# An antibody Fv against a CGNR zinc finger protein

The target is a CGNR zinc finger domain-containing protein from Rhodoferax sp., possibly just one domain of it. The site is mostly helical, with loop residues along its edge, and mixes hydrophobic and charged side chains.

Target sequence: MPTLETAGDLGHLGHLQQFVNTWSIPNDTRVVTDVLPGLLGDSAAWNALFPFALGAQDSHAAMLRLRDDLRATIADPSCLQGTLNAWLQKAALGMAVKVQDGLPVLHTTNPRHSAQGAILVIAMEAIGRGDWVRLKCCADCQWCFFDSSKNRSKRWCGMSKGGPEGRACGTIAKVRSFRERQKGA

Starting Fv: VH: EVKLVESGGGLVQPGGSLRLSCATSGFTFSSYHMAWVRQPPGKALEWLAFIYTGEPVITTDYSASVKGRFTISRDNSQSILYLQMNTLRAEDSATYYCARTKLLGLELDYWGQGTLVTVSA VL: QVLMTQTPLSLPVSLGDQASISCRSSQSVSLDDVLNYLEWYLQKPGQSPKLLIYKASNRDSGVPDRFSGSGSGTDFTLKISRVEAEDLGVYYCFQTFELPFTFGGGTKLEIK

Backbone model:
């Protein structure tokens, strides 16, 4: 009997997804919403969402830039190498060996204990597992989602972000495309 | 059409106060971070402050030159940005601009026409 | 604080000339010389500033391709391949890498 694993079982990748989705376009309002500055100014709210604390190096500007740059690499993988390598240089991440259950395990460390570094550790480990290519921005609402489909071919998050009465993103985009094709001379 | 219109400038004595307003239209104000930038007559631009979106907690950053004396604030329901200027000095004399960021990023893609503040005895 | 030094302070040109404007920062405003948090603005006479270039080399929407930005780290250049009358005014660089965010002193592009 095969055991089905969900994207949530990837551990901290869900925290990276939450981080990049602090900027969103909810389907029920279609108003761009950015909650990251508020979280950065409220350590209790931050700590409720993330298992890593804000450090002194995690200024508003740095965290907004990291979030925006991560979203850009998810939306356009061609800029991934340059963008992530630049952030890795800034974060000064390390490597360490652990022994777990009698076996050596190589892992990425965050010696500065920054939230920037913690997020980048998650990104590095997702790349190492081959999971990064499954992170996508929805073609309609720009929500970052994990594409668990066989061919990694999803374009829309398929979520009704406006609650029970919201509409799925793929349906909205298909209706708009149909209407644009109907505009003829 | 995106519009930003500053008002509230004028002549004020040193040590006095002024409140500048920036009325906005043509975009969803609550989705954008906003800035104040000033320009003394014949001189360079100087960034003063950012105010971020993100209810319920609105956060800000200030330049060292105005921190503690100026307060940036926003009223998302009326689509108005404010700058409260206290303890004014002669070196605060300038044209004051409000500006809007891009939706993603901190680049200032739209600016108002400016309002002149003159601080003199 | 990051000091932004622009040269020249004034740049007289004839219409159709190439123009080159330099911006130097007192410390790097880039991550790994790849992500450059440097913008260029133009302020035409009697007008408010307008965004031209962001991230050192990206033209804002509607900006003609005769404008190009380059550089990384501490040294940035704005080039105008064929100056037109509408390009006259004062050019400012602006960094958003480190608080406080700072403008350069400006470069006035003028006829003659």
């Amino acid at each position: 009997m095969p055991t089905l694993e969900t994207a949530g079982d990837l551990g901290h990748l869900g925290h990276l997804q939450q981080f990049v989705n602090t900027w969103s376009i909810p389907n029920d309002t279609r108003v761009v919403t950015d909650v990251l500055p508020g979280l950065l100014g409220d350590s209790a709210a931050w700590n409720a969402l993330f298992p890593f604390a804000l450090g002194a190096q995690d200024s508003h500007a740095a965290m907004l830039r990291l979030r925006d740059d991560l979203r850009a690499t998810i939306a356009d993988p061609s800029c991934l190498q340059g963008t992530l390598n630049a952030w890795l240089q800034k974060a000064a991440l390390g490597m360490a060996v652990k022994v777990q259950d009698g076996l050596p395990v190589l892992h990425t460390t965050n010696p500065r204990h920054s939230a920037q570094g913690a997020i980048l550790v998650i990104a590095m480990e997702a790349i190492g597992r081959g999971d990064w290519v499954r992170l996508k921005c929805c073609a309609d609402c720009q929500w970052c989602f994990f594409d668990s489909s066989k061919n990694r071919s999803k374009r829309w998050c398929g979520m009704s972000k406006g609650g029970p009465e919201g509409r799925a993103c793929g349906t909205i985009a298909k209706v708009r495309s149909f209407r644009e094709r109907q505009k003829g001379a | 059409e995106v519009k930003l219109v500053e008002s509230g400038g004028g002549l004020v004595q040193p040590g006095g106060s002024l409140r500048l307003s920036c009325a906005t239209s043509g975009f969803t104000f609550s989705s954008y971070h906003m800035a104040w930038v000033r320009q003394p007559p014949g001189k360079a631009l100087e960034w003063l402050a950012f105010i971020y979106t993100g209810e319920p907690v609105i956060t800000t950053d200030y330049s060292a030159s105005v921190k503690g004396r100026f307060t940036i604030s926003r009223d998302n329901s009326q689509s108005i940005l404010y700058l409260q200027m206290n303890t004014l000095r002669a070196e605060d004399s300038a044209t004051y601009y409000c500006a809007r960021t891009k939706l993603l990023g901190l680049e200032l893609d739209y600016w108002g026409q400016g309002t002149l503040v003159t601080v003199s005895a | 604080q990051v000091l932004m030094t622009q040269t020249p302070l004034s740049l007289p040109v004839s219409l159709g000339d190439q123009a080159s404007i330099s911006c130097r920062s007192s410390q790097s405003v880039s991550l790994d010389d790849v992500l450059n948090y440097l913008e260029w603005y133009l302020q035409k006479p009697g007008q408010s500033p307008k965004l031209l270039i962001y991230k050192a080399s990206n033209r804002d929407s509607g900006v003609p391709d005769r404008f190009s930005g380059s550089g990384s780290g501490t040294d940035f250049t704005l080039k105008i391949s064929r100056v037109e009358a509408e390009d006259l005014g004062v050019y400012y660089c602006f960094q958003t890498f480190e608080l406080p965010f700072t403008f350069g002193g400006g470069t006035k592009l003028e006829i003659k």

All structures and binding outcomes here are computational predictions, with no assay behind them. Numbering is sequential along each chain. Antibody residues are marked heavy or light, and unmarked residues belong to the target. Each variant is built on and compared with the current lead, initially the starting Fv.

## The heavy CDRs and light Y37

Heavy S31D/G54L is a far poorer predicted binder. Heavy S31, in CDR-H1, packs against V32 and hydrogen-bonds to its backbone, while heavy G54, in CDR-H2, grazes D34, V35 and G38. The variant has no reliable pose. Aspartate may spoil the hydrogen bond, or leucine may crowd the surface, but the two effects cannot be separated.

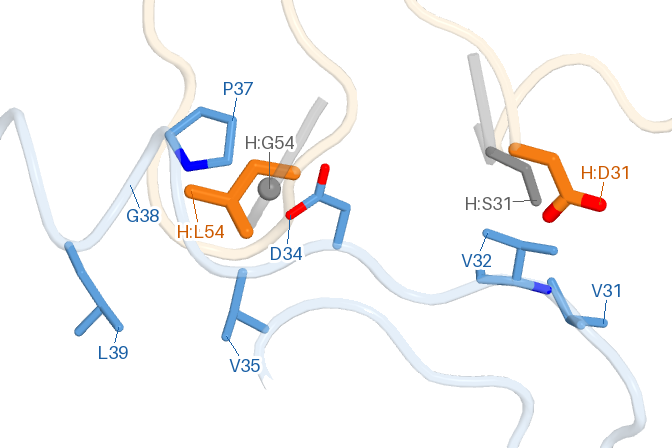
Heavy S31D/G54L near V32, D34, V35 and G38, with old side chains gray, new ones orange and target residues blue. In every panel, a dashed line is a polar contact in that particular model; the discussion ignores those that don't recur across predictions.

Light Y37I leaves predicted affinity about the same. This CDR-L1 tyrosine packs on R65 and hydrogen-bonds to D69. Isoleucine keeps only the packing, and the backbone hydrogen bond from light F97 to R65 also goes. Neither bond appears essential, and the lead is unchanged.

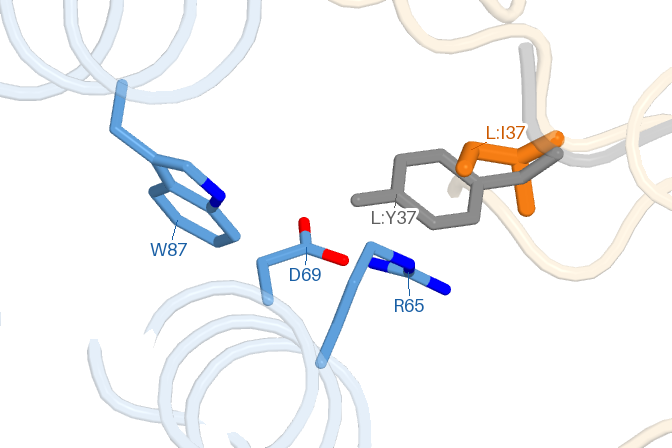
Light Y37I beside R65, D69 and W87.

With heavy H33R, predicted affinity decreases sharply. The CDR-H1 histidine hydrogen-bonds to D34, and the model cannot place the arginine variant with confidence. Although a positive charge might seem to suit an aspartate, arginine is probably too long for the space.

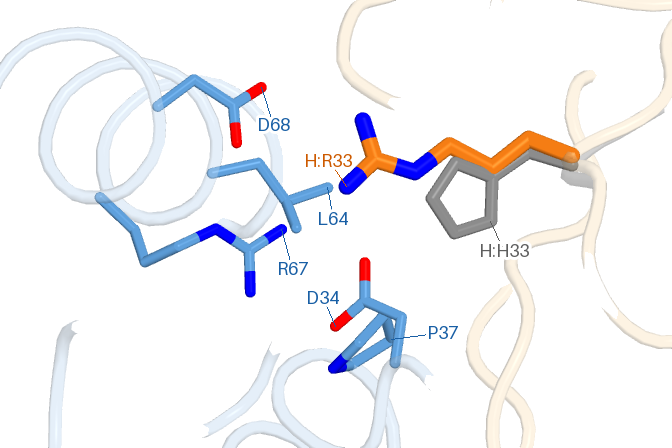
Heavy H33R laid onto the earlier design's pose, near D34, P37, L64, R67 and D68.

Heavy V57S/L104G ranks far worse and yields no dependable pose. Heavy V57, in CDR-H2, only brushes G38 and D42, whereas heavy L104, in CDR-H3, packs against W23 and D68. Glycine removes that packing surface and loosens the backbone, making it the likelier cause, though this pair alone cannot establish that.

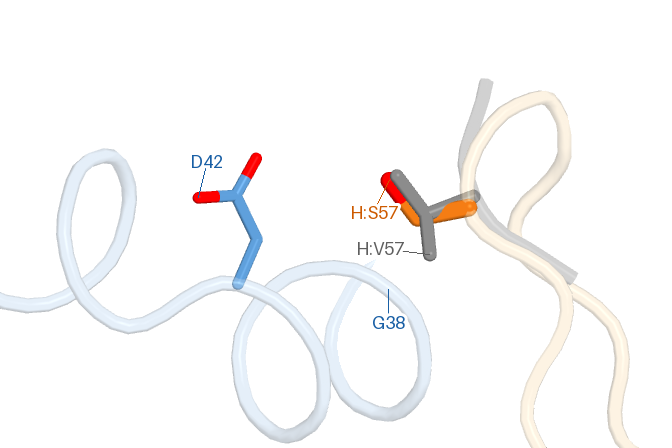
The heavy V57S swap beside G38 and D42.

## CDR-L3 and CDR-L1

Light F101Y is much less likely to bind, by the model. The CDR-L3 phenylalanine rests on A61, and adding just a hydroxyl leaves no convincing pose. This suggests a snug, nonpolar spot with no room or partner for a polar group.

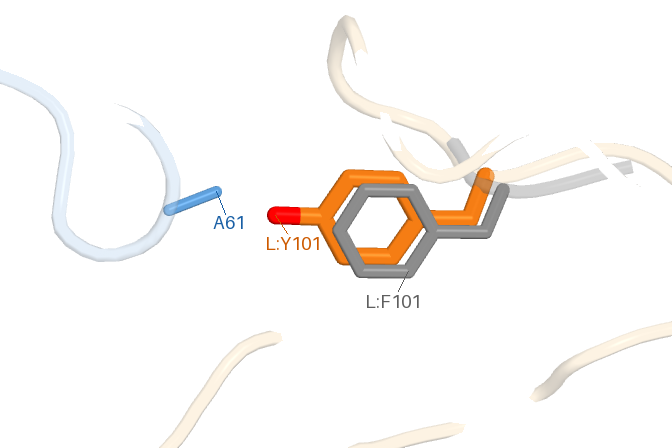
Light F101Y next to A61.

Light D32Y ranks far worse. The aspartate, in CDR-L1, packs on A86, and with tyrosine the model finds no trustworthy arrangement. A large ring may be hard to accommodate against this helix.

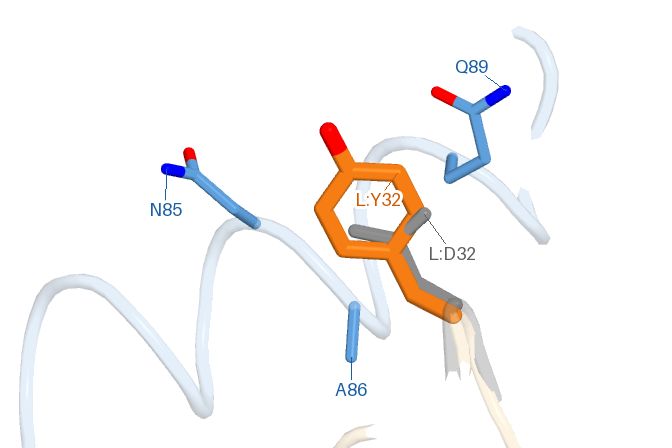
Light D32Y near N85, A86 and Q89.

Light D32G/F97Y is a better predicted binder and becomes the current lead. Light G32 only skims A86 and Q89. In CDR-L3, light Y97 loses the backbone hydrogen bond to R65 and lightly touches K90, while light L35 gains packing on D69. Glycine may let CDR-L1 settle more comfortably, but neither swap can be credited alone.

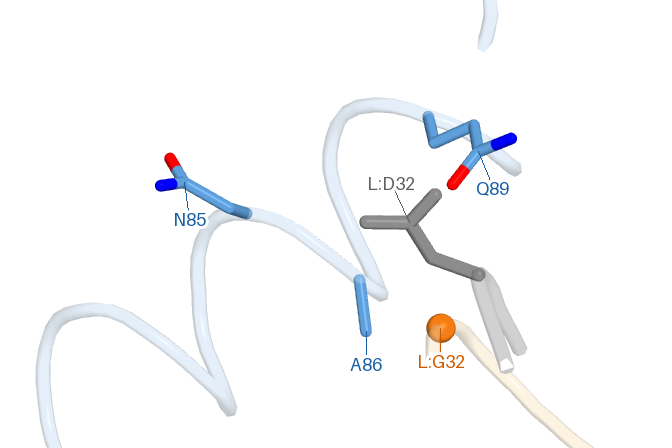
The light D32G swap near N85, A86 and Q89.

## CDR-H3 and neighbouring loops

Predicted affinity decreases with heavy T53S/E107P. At heavy 53, in CDR-H2, serine keeps faint contact with D34 and P37 but not G38. In CDR-H3, proline removes the salt bridge from heavy E107 to R65 and makes no steady contact itself. Heavy V57 also leaves G41, though heavy T59 gains packing on P37 and light Y97 on R65. The lost charge pair is a plausible cause, but it is not isolated.

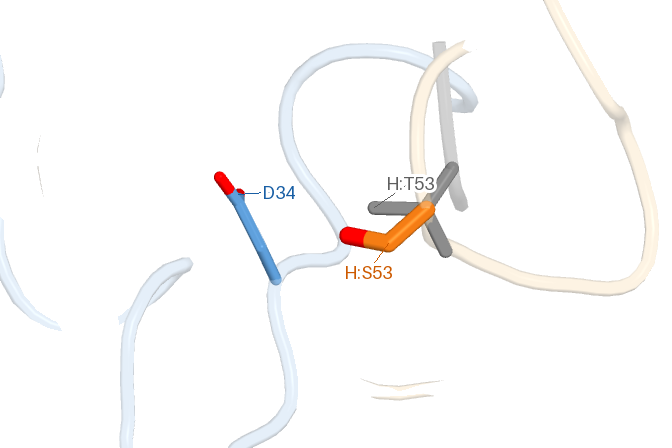
The heavy T53S swap beside D34.

Heavy T101V ranks better and is carried forward. Neither residue at this CDR-H3 position touches the target steadily. Elsewhere, heavy P56 gains packing on G38 and D42, while heavy V57 loses G41 and heavy L103 loses its backbone hydrogen bond to W23. These shifts do not clearly explain the gain; replacing a hydroxyl with a methyl may help the loop pack internally.

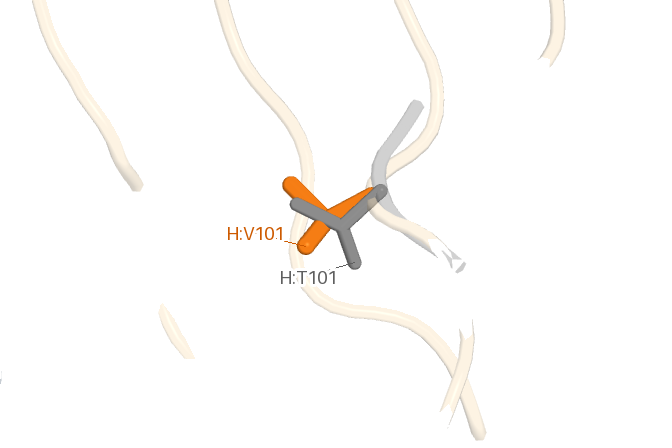
Heavy T101V, with no target residue close enough to be drawn.

Heavy L106K with light L35W gives a much poorer predicted binder, lacking a reliable pose. Heavy L106, in CDR-H3, sits loosely by A61 and R65, where lysine would bring like charges together. Light L35, in CDR-L1, nestles among D69, T83, A86 and W87, where tryptophan may not fit. Either could be responsible.

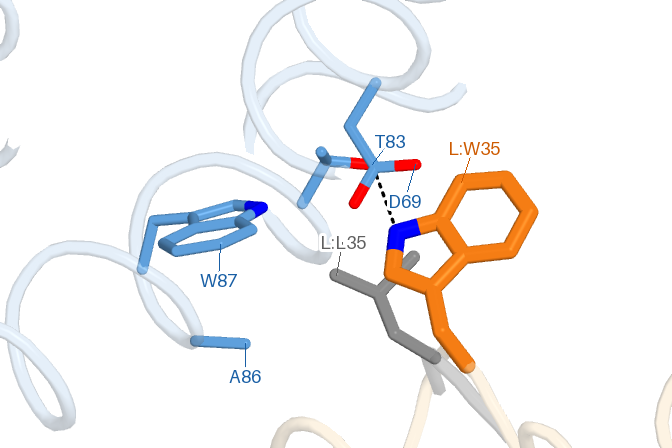
The light L35W swap among D69, T83, A86 and W87.

## Around the edges of the site

Light G32Y is less likely to bind, by the model. Tyrosine packs on A86 and Q89, which glycine merely skims, so closer contact brings no benefit. Tyrosine has now fared worse than both aspartate and glycine here, suggesting that this part of CDR-L1 prefers little bulk.

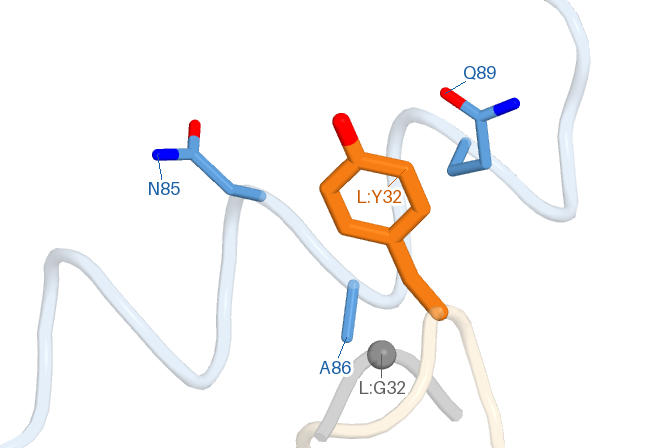
Light G32Y against N85, A86 and Q89.

Heavy L103N ranks about level with the current lead and is not kept. The CDR-H3 leucine packs on V32, whereas asparagine packs on W23. One contact may compensate for the other, and the position does not seem to need a hydrophobic side chain.

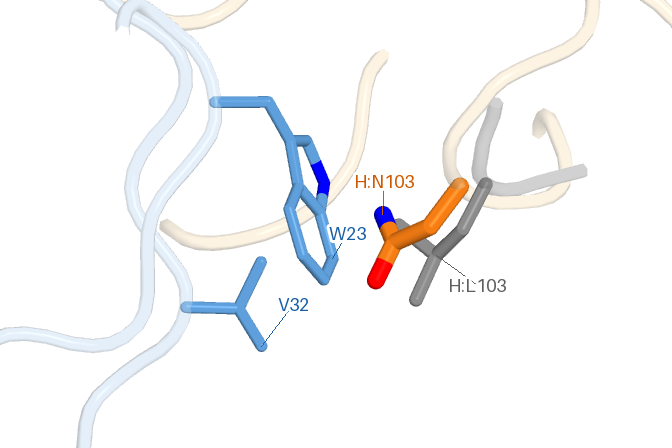
Heavy L103N near W23 and V32.

Heavy V57S on its own makes little difference to predicted affinity, so valine stays. Serine keeps glancing contacts with G38, G41 and D42 but drops P37, and heavy P56 picks up L39. This tolerance points to heavy L104G as the problem in the earlier pair, although the lead has changed since then.

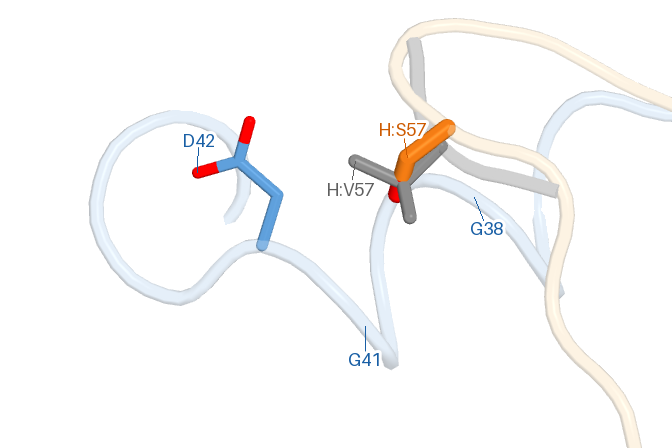
Heavy V57S beside G38, G41 and D42.

Light Y37W is a comparable predicted binder and is not adopted. Tryptophan packs on R65 without the hydrogen bond to D69, and heavy L106 gains packing on A61. Tyrosine, isoleucine and tryptophan all lie against the arginine, which suggests that nonpolar surface matters more here than exact shape.

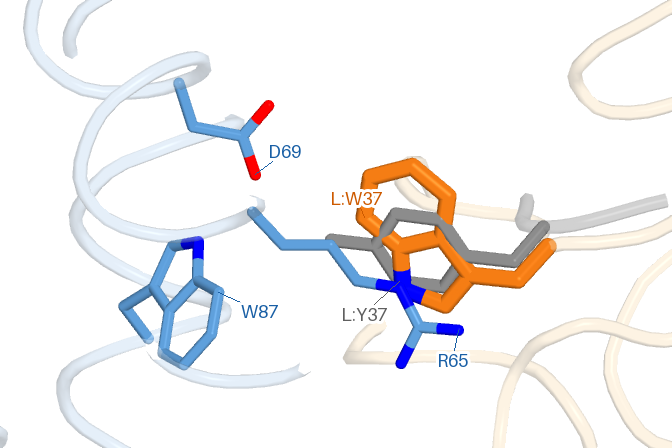
Light Y37W beside R65, D69 and W87.

## The CDR3 loops of both chains

Predicted affinity increases with light L99D, which joins the current lead. This CDR-L3 position has no steady target contact before or after. In CDR-H2, heavy T59 trades its hydrogen bond to H60 for one to the P37 backbone and packs on P37. Heavy V57 regains G41, while heavy P56 releases G38 and D42. The benefit seems indirect, perhaps a slight reseating of the Fv.

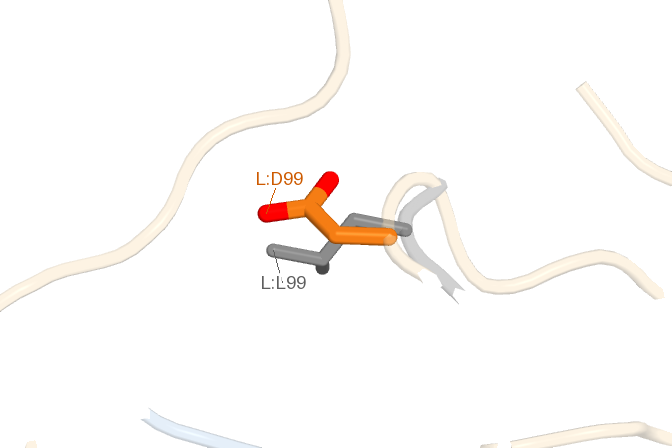
Light L99D, with no target residue near enough to be drawn.

Heavy L104I ranks essentially the same, and leucine stays. Isoleucine preserves the packing on W23 and D68, and the backbone hydrogen bond from heavy L103 to W23 returns without an evident gain. Either branched hydrophobic side chain appears to fill this spot.

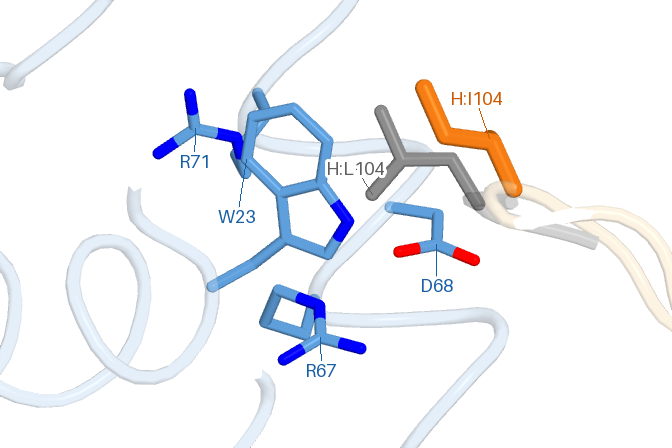
Heavy L104I among W23, R67, D68 and R71.

Heavy L106P is a poorer predicted binder. The leucine now packs on A61, but proline makes no steady contact. Heavy Y52 also loses H60 and heavy V57 loses G41, although light Y97 gains R65. Proline probably lacks the reach, and may distort CDR-H3 beside heavy G105, whose backbone hydrogen-bonds to D68.

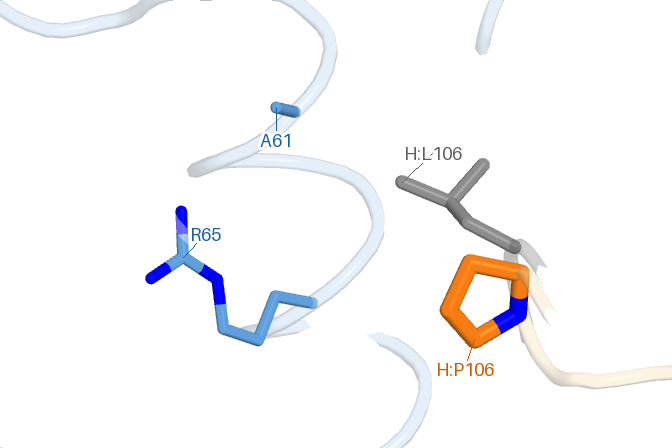
Heavy L106P near A61 and R65.

## What this target wants

The best design carries heavy T101V and light D32G/F97Y/L99D. It is a far better predicted binder than the starting Fv, and its interface is modelled with confidence.

Final Fv: VH: EVKLVESGGGLVQPGGSLRLSCATSGFTFSSYHMAWVRQPPGKALEWLAFIYTGEPVITTDYSASVKGRFTISRDNSQSILYLQMNTLRAEDSATYYCARVKLLGLELDYWGQGTLVTVSA VL: QVLMTQTPLSLPVSLGDQASISCRSSQSVSLGDVLNYLEWYLQKPGQSPKLLIYKASNRDSGVPDRFSGSGSGTDFTLKISRVEAEDLGVYYCFQTYEDPFTFGGGTKLEIK

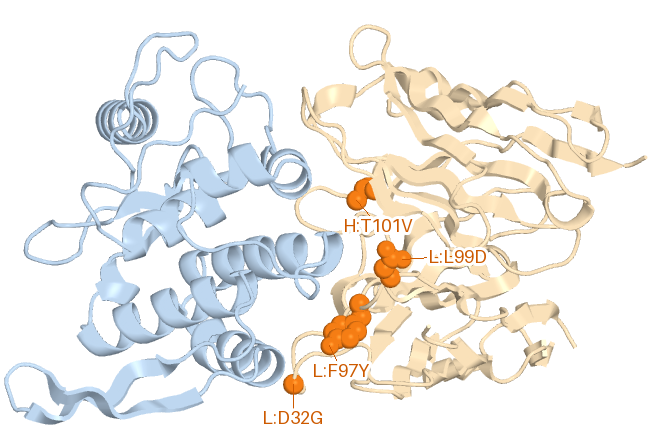
The final complex, with the target pale blue, the binder pale orange and side chains that differ from the start as orange spheres.

The predictions favor keeping compact polar residues along the target's loop: heavy S31 against the V32 backbone and heavy H33 against D34. Heavy Y52 covers P37, H60 and L64, supported by hydrogen bonds from heavy T59 to the P37 backbone and framework heavy D61 to H60, though none of these three was varied.

Nonpolar side chains suit the rest of the core: leucine or isoleucine at heavy 104 against W23 and D68, with heavy L106 and light F101 on A61. Light L31 and L35 cover the helix around A86, and light 37 accepts varied hydrophobic or aromatic residues against R65. Heavy 57 and 103 tolerate small polar replacements.

The model disfavors arginine at heavy 33, proline at heavy 106 and tyrosine at light 32 or 101. Paired swaps also argue, less firmly, against stripping heavy L104, enlarging light L35 or replacing heavy E107 with proline. The predicted gains come from positions with little or no direct contact, so the favored approach is to preserve the core and tune the loop residues around it.